Interviewer: The target is an anti-anti-sigma factor from Glycomyces, or possibly one domain of it, with this sequence: MTAEPAVDTWPLRIEECECHAGGIAIFGEIDLNGHAQWEHALRLSIGITRETHVHLAGLRFIDVRGVAMLVNIADELSGGKRVVVHDAPPGLHRVMEVLWSDSGAAIEIEGRQ

The starting design is a minibinder of 65 residues: SLRALLKKARRLTKEPPDASDLRAELSKEIEKQSDPEAKALVEEARDVVGDLQEEHRRLRAEIAQ

A model of the two together, with the target as the first chain:
């Protein structure tokens, strides 16, 4: 008997990535129930190093407010620091293209659509 | 203009929603657009603003509990 899929699977899981110091990897969904955890992880990670790497390959969904949290926190950066987002889901691409196509925020979006 | 409306939408991502009906303004902008690509862009912006407003409504309801 394993309880792991139902009990150990949180709607949102955030881990330190293996590939970049201070980078994070996100699994699950970012919605109302996940916003606080998302914001906390972003506040702890963004701006610590020159490039903050955010890996979204495991992210199935992010709502508009969740995308806004990322952009608004990154907008606080200065001095050539930036956020590199890997494997962003279509919803993130959509919101960025509509609301922030000419944004001053220091975010680079790479990967899936 | 569309640029001004998008700036309003960006402000909603930073501040509590105000009483203005930005979706209605975007609907009027859609009616002004003759270019299909521009119209589609404004329609998508209206949808994004609608999603943001609904997300805020849910957050407010959760806090009021």
């Amino acid at each position: 008997m394993t309880a792991e899929p139902a009990v150990d699977t949180w709607p949102l899981r955030i881990e330190e990535c293996e590939c970049h110091a201070g980078g994070i990897a996100i699994f699950g969904e970012i919605d109302l129930n996940g916003h606080a955890q998302w914001e906390h992880a972003l506040r702890l990670s963004i701006g610590i190093t020159r490039e903050t790497h955010v890996h979204l390959a495991g992210l199935r969904f992010i709502d508009v407010r969740g995308v806004a949290m990322l952009v608004n926190i990154a907008d606080e950066l200065s001095g050539g620091k930036r956020v590199v987002v890997h494997d962003a889901p279509p919803g993130l691409h959509r919101v960025m293209e509509v609301l922030w196509s000419d944004s001053g925020a220091a975010i680079e979006i790479e990967g899936r659509q | 203009s569309l640029r001004a409306l998008l700036k309003k939408a960006r402000r909603l991502t930073k501040e509590p929603p105000d009483a203005s009906d930005l979706r209605a303004e975007l609907s009027k902008e859609i009616e002004k657009q003759s270019d299909p690509e521009a119209k589609a862009l404004v329609e998508e912006a209206r949808d994004v603003v609608g999603d943001l407003q609904e997300e805020h409504r849910r957050l407010r309801a959760e806090i009021a509990q």

How does it sit on the target?

Designer: Every structure and every effect on binding here is computed, not measured. The binder rests on its first and third helices. From the first, Arg3 and Arg10 form salt bridges with target Asp102, and Arg10 also hydrogen-bonds to the backbone of target Leu99 while lying against Leu99 and Trp100. Thr13 meets target Ala68 and Trp100, and Lys14 meets target Asn72.

From the third helix, Glu44, Val48 and Leu52 cover a hydrophobic patch made of target Val64, Val98 and Leu99, and Asp51 pairs with target Arg94. Glu55 hydrogen-bonds to the backbone of target Val64 and Arg65, close to the like charge of Asp63. His56 bonds to target Arg65, and Leu59 touches target Leu32. This design is our initial reference, and each step mutates the best design so far.

Interviewer: What is your verdict on E44D/A45P/L52I: a help, a hindrance, or neither?

Designer: A large predicted hindrance, leaving no reliable binding pose. In the reference, Glu44 and, faintly, Ala45 touch target Val98, while Leu52 rests on target Val64. Proline in mid-helix removes a backbone hydrogen bond, so it is a natural suspect, but the shorter aspartate and reshaped leucine could contribute too.

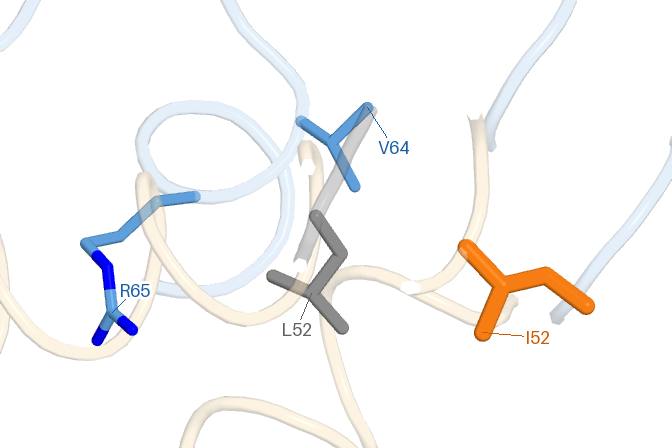
L52I overlaid on the earlier pose near target Val64 and Arg65, with the old side chain gray, the new one orange and target residues blue. Dashes in these pictures mark polar contacts in a single prediction; some don't hold up in repeat predictions, and the text doesn't count them.

Interviewer: Would you classify R10K/K14H/L52Y as affinity-enhancing, affinity-reducing or neutral?

Designer: Strongly affinity-reducing in the prediction, again without a dependable pose. Lysine keeps the charge of Arg10 but lacks its flat, hydrogen-bonding guanidinium. Histidine shortens the reach toward target Asn72, and tyrosine adds bulk beside target Val64. Their effects can't be separated.

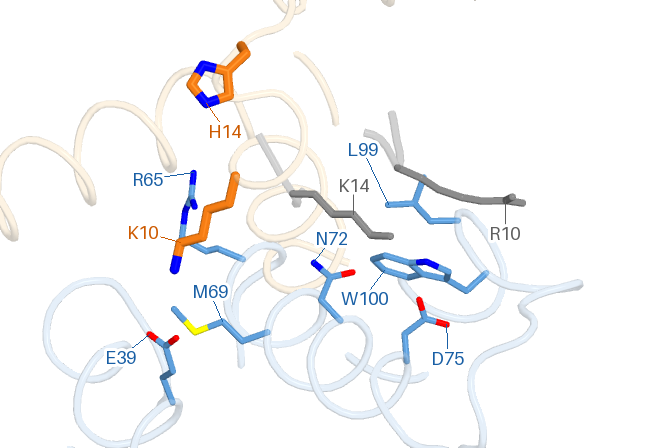
R10K and K14H overlaid on the earlier pose, with target residues including Asn72, Leu99 and Trp100.

Interviewer: Suppose A9G/K14A/E55K is introduced. What happens to binding?

Designer: It is expected to weaken sharply, and the binder's placement becomes uncertain. Lysine at 55 might suit target Asp63, but it cannot accept the backbone hydrogen bonds that glutamate does, and target Arg65 is close. Glycine may also loosen the first helix where Ala9 grazes target Leu99, and alanine shortens the side chain that meets target Asn72.

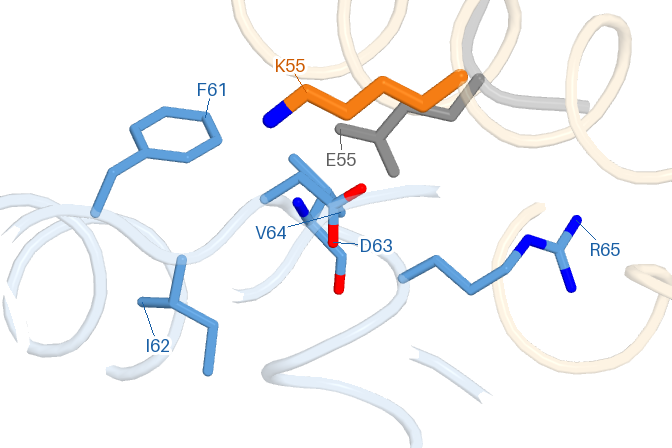
E55K overlaid on the earlier pose, near target Asp63, Val64 and Arg65.

Interviewer: Does V48Y/E55W/E62W make this a weaker binder?

Designer: Yes, far weaker by prediction, with no convincing pose. Val48 sits among target Val64, Val98 and Leu99, where tyrosine may be too large. Tryptophan replaces the hydrogen-bonding carboxylate at 55, and another replaces Glu62, which only brushes target Leu32. Crowding is plausible, though I can't blame one ring.

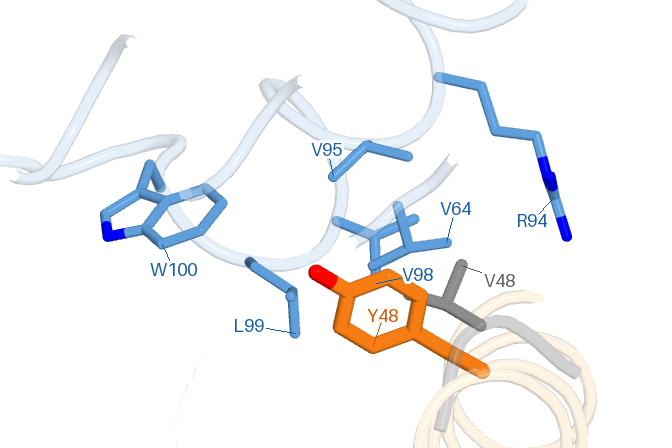
V48Y overlaid on the earlier pose, with target residues including Val64, Val95, Val98 and Leu99.

Interviewer: Does S20K weaken binding?

Designer: No, modelled binding looks about the same. Position 20 lies in a binder loop, and neither serine nor lysine holds a lasting contact with the target, so the added charge has no evident partner. The starting design remains the reference.

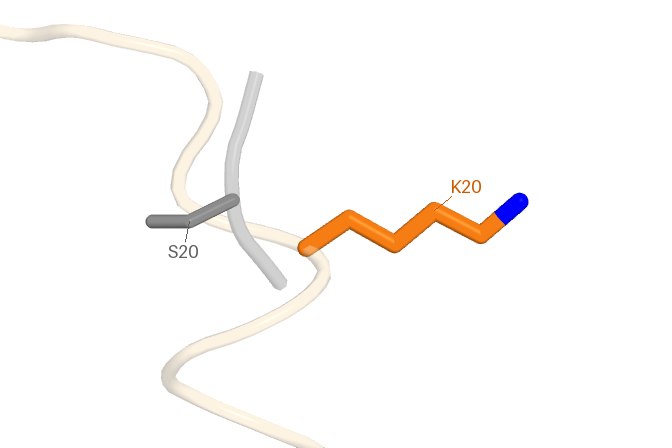
S20K with the old binder overlaid on the new pose, and no target residue near enough to draw.

Interviewer: Would you keep L6R/A9M/T13V or drop it?

Designer: Keep it; predicted binding improves greatly, and it becomes the reference. Leu6 only skims target Val98 and Leu99, whereas Arg6 hydrogen-bonds to the Val98 backbone and Ser101 and forms a salt bridge with Asp102. Met9 reaches target Leu99, which alanine hardly touches. Val13 lies against target Val64, where threonine meets Ala68 and Trp100.

The pose also shifts. Binder Val48 leaves target Val64 and Leu99 for Arg94 and Val95, and binder Leu52 moves from Val64 to Phe61. A better match of charge and hydrophobic surface probably helps, but the credit belongs to the three mutations together.

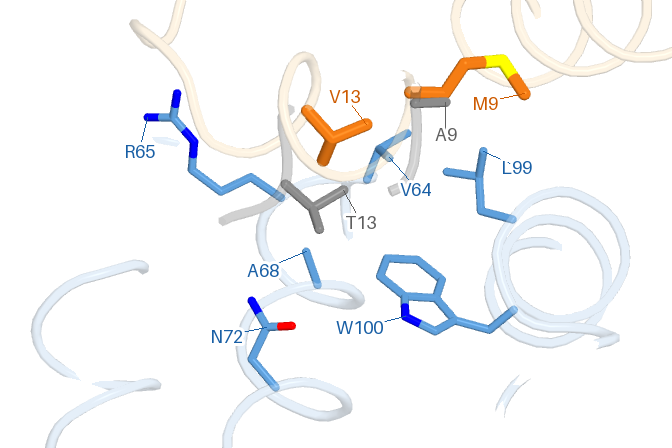
T13V and A9M, with target residues including Val64, Ala68, Leu99 and Trp100.

Interviewer: And your verdict on R10Y?

Designer: A major hindrance in the prediction, with no trustworthy pose left. In the new reference, Arg10 still bonds to the target Leu99 backbone, lies on Trp100 and pairs with Asp102. Tyrosine offers a flat surface but no positive charge. Since it is the only mutation, it suggests that the interface depends heavily on this arginine.

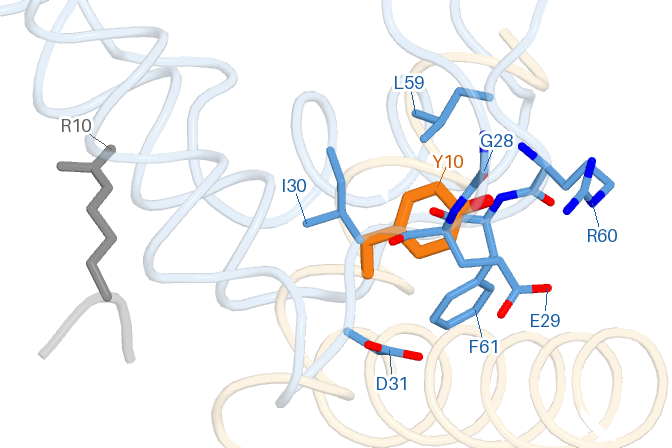
R10Y overlaid on the earlier pose, with target residues including Glu29, Asp31, Arg60 and Phe61.

Interviewer: How would you classify R3I/R10V/E55K?

Designer: As sharply affinity-reducing, computationally; the pose is unresolved. Arg3 and Arg10 both pair with target Asp102, and Arg3 also bonds to its backbone. Isoleucine and valine side chains can do neither. Glu55 now rests on target Phe61, and reversing its charge may add to the loss, though removing Arg10 could be enough.

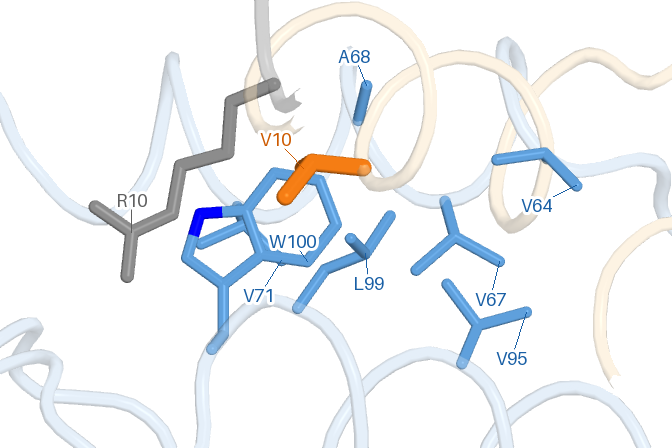
R10V overlaid on the earlier pose, with target residues including Val64, Ala68, Leu99 and Trp100.

Interviewer: Suppose H56M goes in. What happens?

Designer: Predicted binding falls steeply. In the shifted pose, His56 hydrogen-bonds to target Asp31 and nestles against both Asp31 and Phe61. Methionine keeps only Phe61, and a new contact between binder Leu22 and target Val64 doesn't compensate. I infer that this spot needs a hydrogen-bond donor as well as a surface for packing.

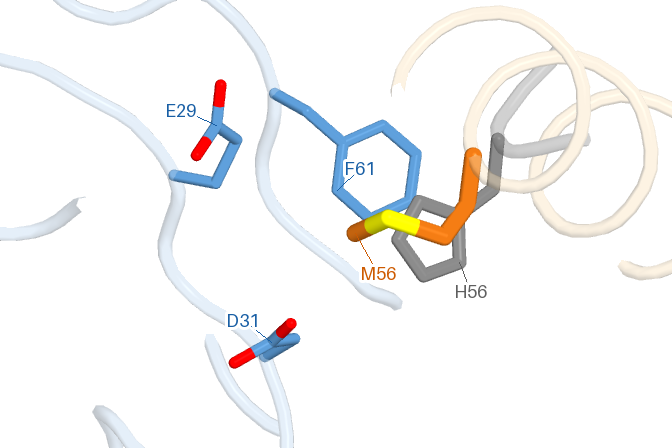
H56M beside target Glu29, Asp31 and Phe61.

Interviewer: Does R10L make it a weaker binder?

Designer: Yes, much weaker as modelled, and no pose is credible. Leucine might seem suited to target Trp100, but its side chain can neither bond to the Leu99 backbone nor pair with Asp102. As with tyrosine, a hydrophobic surface apparently isn't enough.

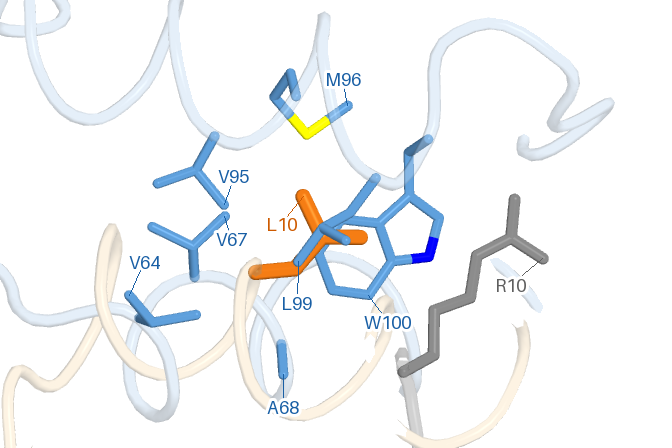
R10L overlaid on the earlier pose, with target residues including Val95, Leu99 and Trp100.

Interviewer: Does L41A weaken binding?

Designer: Yes, the predicted loss is large, with no well-defined pose. Leu41, in the third helix, only grazes target Val98, so its contacts don't explain this. It may support the binder's own helical bundle, but that is a guess.

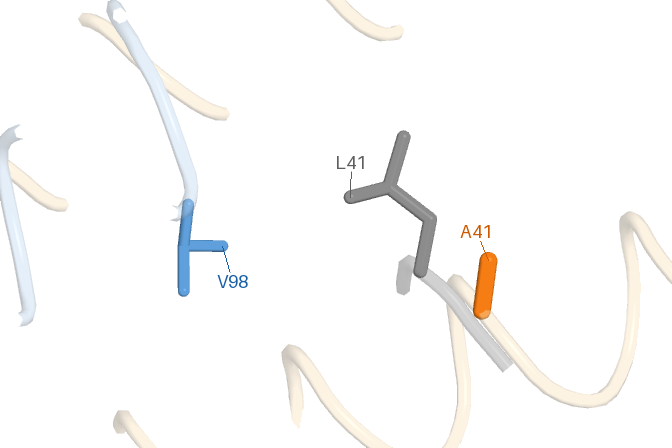
L41A overlaid on the earlier pose, near target Val98.

Interviewer: Would you keep or drop A45V?

Designer: Keep it; computed binding improves, and this is the new reference. Ala45 scarcely reaches target Val98 and Leu99, while valine's extra methyl groups settle against Leu99. Binder Val48 gains contact with target Val98, although Met9 loses Leu99. A modestly larger hydrophobic side chain seems to fill space along this patch.

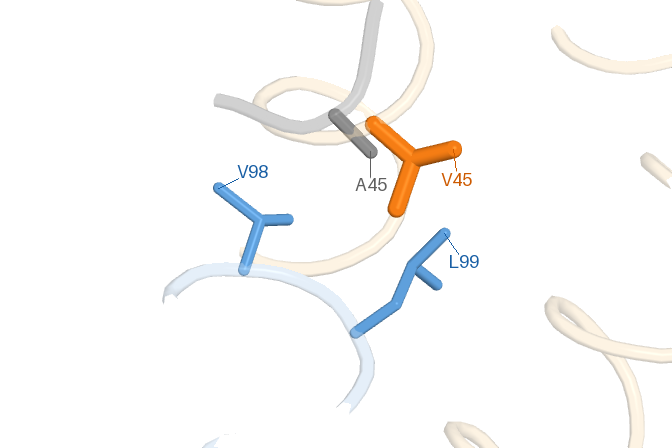
A45V beside target Val98 and Leu99.

Interviewer: Is K7R/A19P/E44R a help, a hindrance, or neither?

Designer: Neither, really, in the prediction, so the reference stands. Position 7 in the first helix and position 19 in the loop have no stable target contact before or after. Arg44 leans on target Val98 as glutamate does, perhaps through its aliphatic stem. Binder Val45 gains target Val98 and His56 bonds to target Glu29, while Asp51 loses its packing against target Arg94.

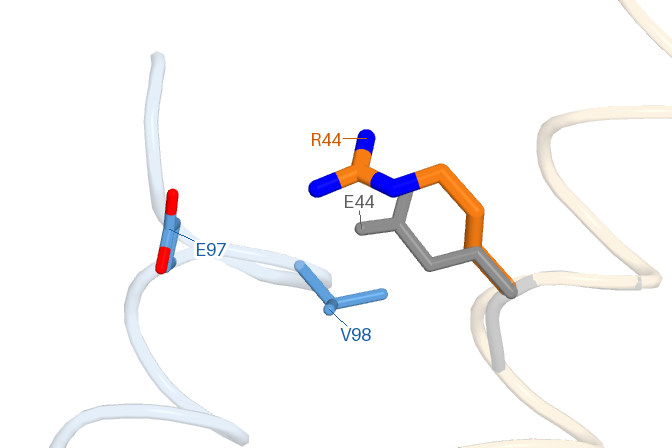
E44R beside target Glu97 and Val98.

Interviewer: Which class does L59P fall into?

Designer: Affinity-reducing, by a wide predicted margin. Leu59 lies against target Glu29 and Arg60, and proline holds neither. Binder Glu55 also comes off target Phe61, and Asp51 stops packing on target Arg94. Those wider losses suggest that proline distorts the end of the third helix.

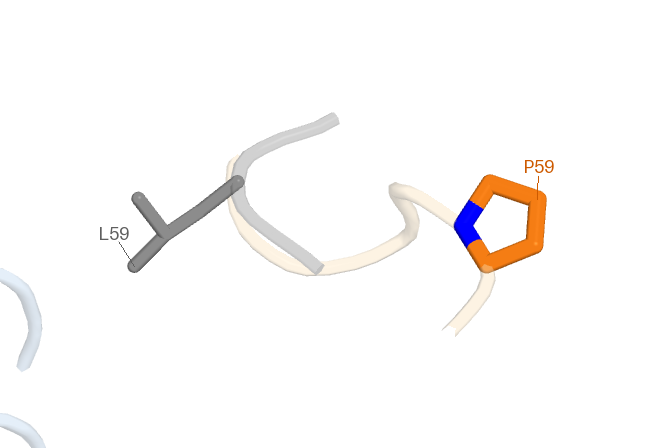
L59P with the old binder overlaid on the new pose, and no target residue within drawing range.

Interviewer: Suppose V48L is introduced. What then?

Designer: Probably little change in modelled binding, so valine stays. Leucine retains target Arg94 and Val98 and extends to Val64 and Val95, but binder Arg6 loses its salt bridge with target Asp102. The gain and loss may cancel; broader contact doesn't guarantee a better design.

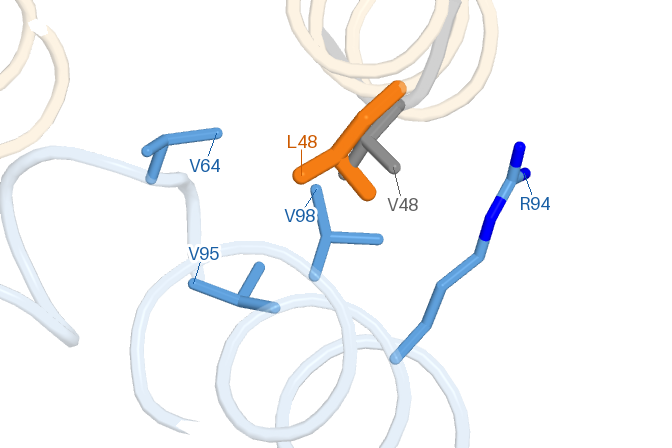
V48L among target Val64, Arg94, Val95 and Val98.

Interviewer: Does D18N/S34T/E44R make for a weaker binder?

Designer: No, predicted binding is essentially unchanged, and so is the reference. Loop positions 18 and 34 make no sustained target contact in either form. Arg44 again rests on target Val98, suggesting that either charge is tolerated here. Binder Val45 gains target Val98 and His56 bonds to target Glu29, while Val48 and Asp51 lose packing on target Val98 and Arg94, respectively.

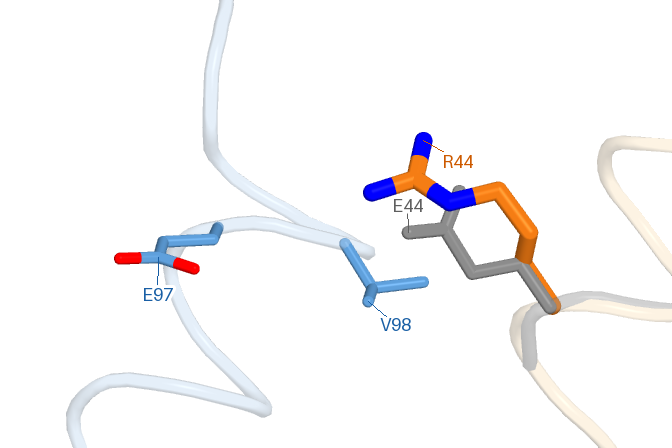
E44R next to target Glu97 and Val98.

Interviewer: Does R6T/R10K/K14V weaken binding?

Designer: Yes, it is predicted to, though less drastically than R10Y or R10L did. Thr6 merely brushes target Leu99, giving up the bond to the Val98 backbone and the salt bridge with Asp102. Lys10 keeps the target Leu99 backbone bond and the packing on Leu99 and Trp100, but also loses Asp102. Val14 keeps a backbone hydrogen bond to target Arg65 while losing Ala68 and Asn72. The lost salt bridges are a likely cause, but the three effects are entangled.

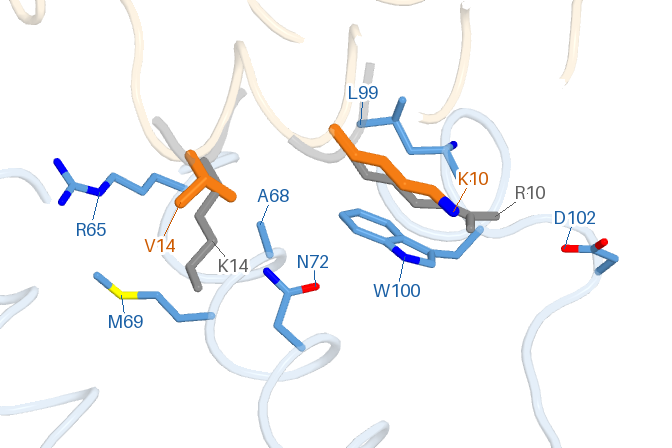
R10K and K14V, with target residues including Arg65, Asn72, Trp100 and Asp102.

Interviewer: Would you keep or drop K7R by itself?

Designer: Either way; expected binding hardly shifts, so the reference keeps lysine. Neither side chain engages the target steadily, and binder Arg6 picks up contact with target Leu99 to no clear benefit. An arginine seems useful only where it faces a partner.

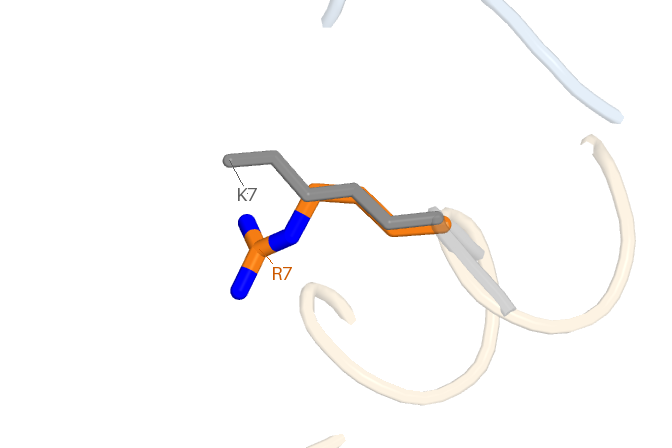
K7R, with no target residue close enough to be drawn.

Interviewer: Which design comes out best overall?

Designer: The one carrying L6R/A9M/T13V/A45V, which has a confidently modelled interface and far better predicted binding than the start: SLRALRKKMRRLVKEPPDASDLRAELSKEIEKQSDPEAKALVEEVRDVVGDLQEEHRRLRAEIAQ

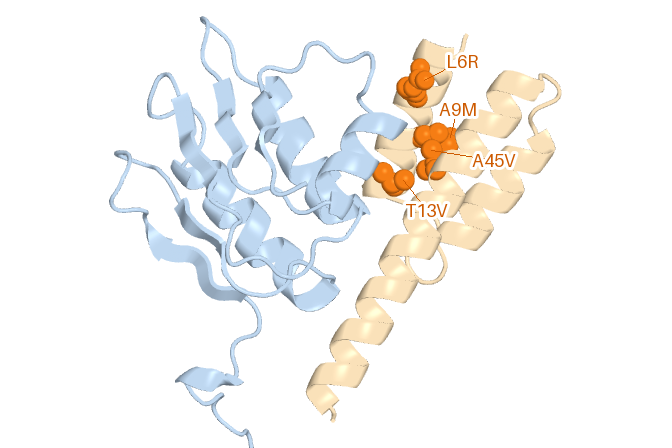
The final complex, with the target pale blue, the binder pale orange and the side chains that differ from the start as orange spheres.

Interviewer: So what does this target want from a binder?

Designer: The predictions favor arginines at binder positions 6 and 10, reaching target Asp102 and the backbone of Val98 and Leu99. The evidence is firmest for Arg10. Nearby, Lys14 lies along target Ala68 and Asn72.

In the center, they favor modest aliphatic side chains at binder positions 13, 45, 48, 49 and 52, covering target Phe61, Val64, Val98 and Leu99, with Asp51 paired to target Arg94. Valine improves on alanine at 45, and leucine does about as well as valine at 48. Farther along, they favor a hydrogen-bonding His56 against target Asp31, with Glu55 on target Phe61 and Leu59 against target Glu29 and Arg60.

The loop mutations, arginine at 7 and the charge reversal at 44 make little predicted difference. The predictions disfavor replacing Arg10 or His56 with hydrophobic residues, trimming Leu41 and putting proline into the third helix. Bulky aromatics on that helix and lysine at 55 also look risky, though they appear only alongside other mutations.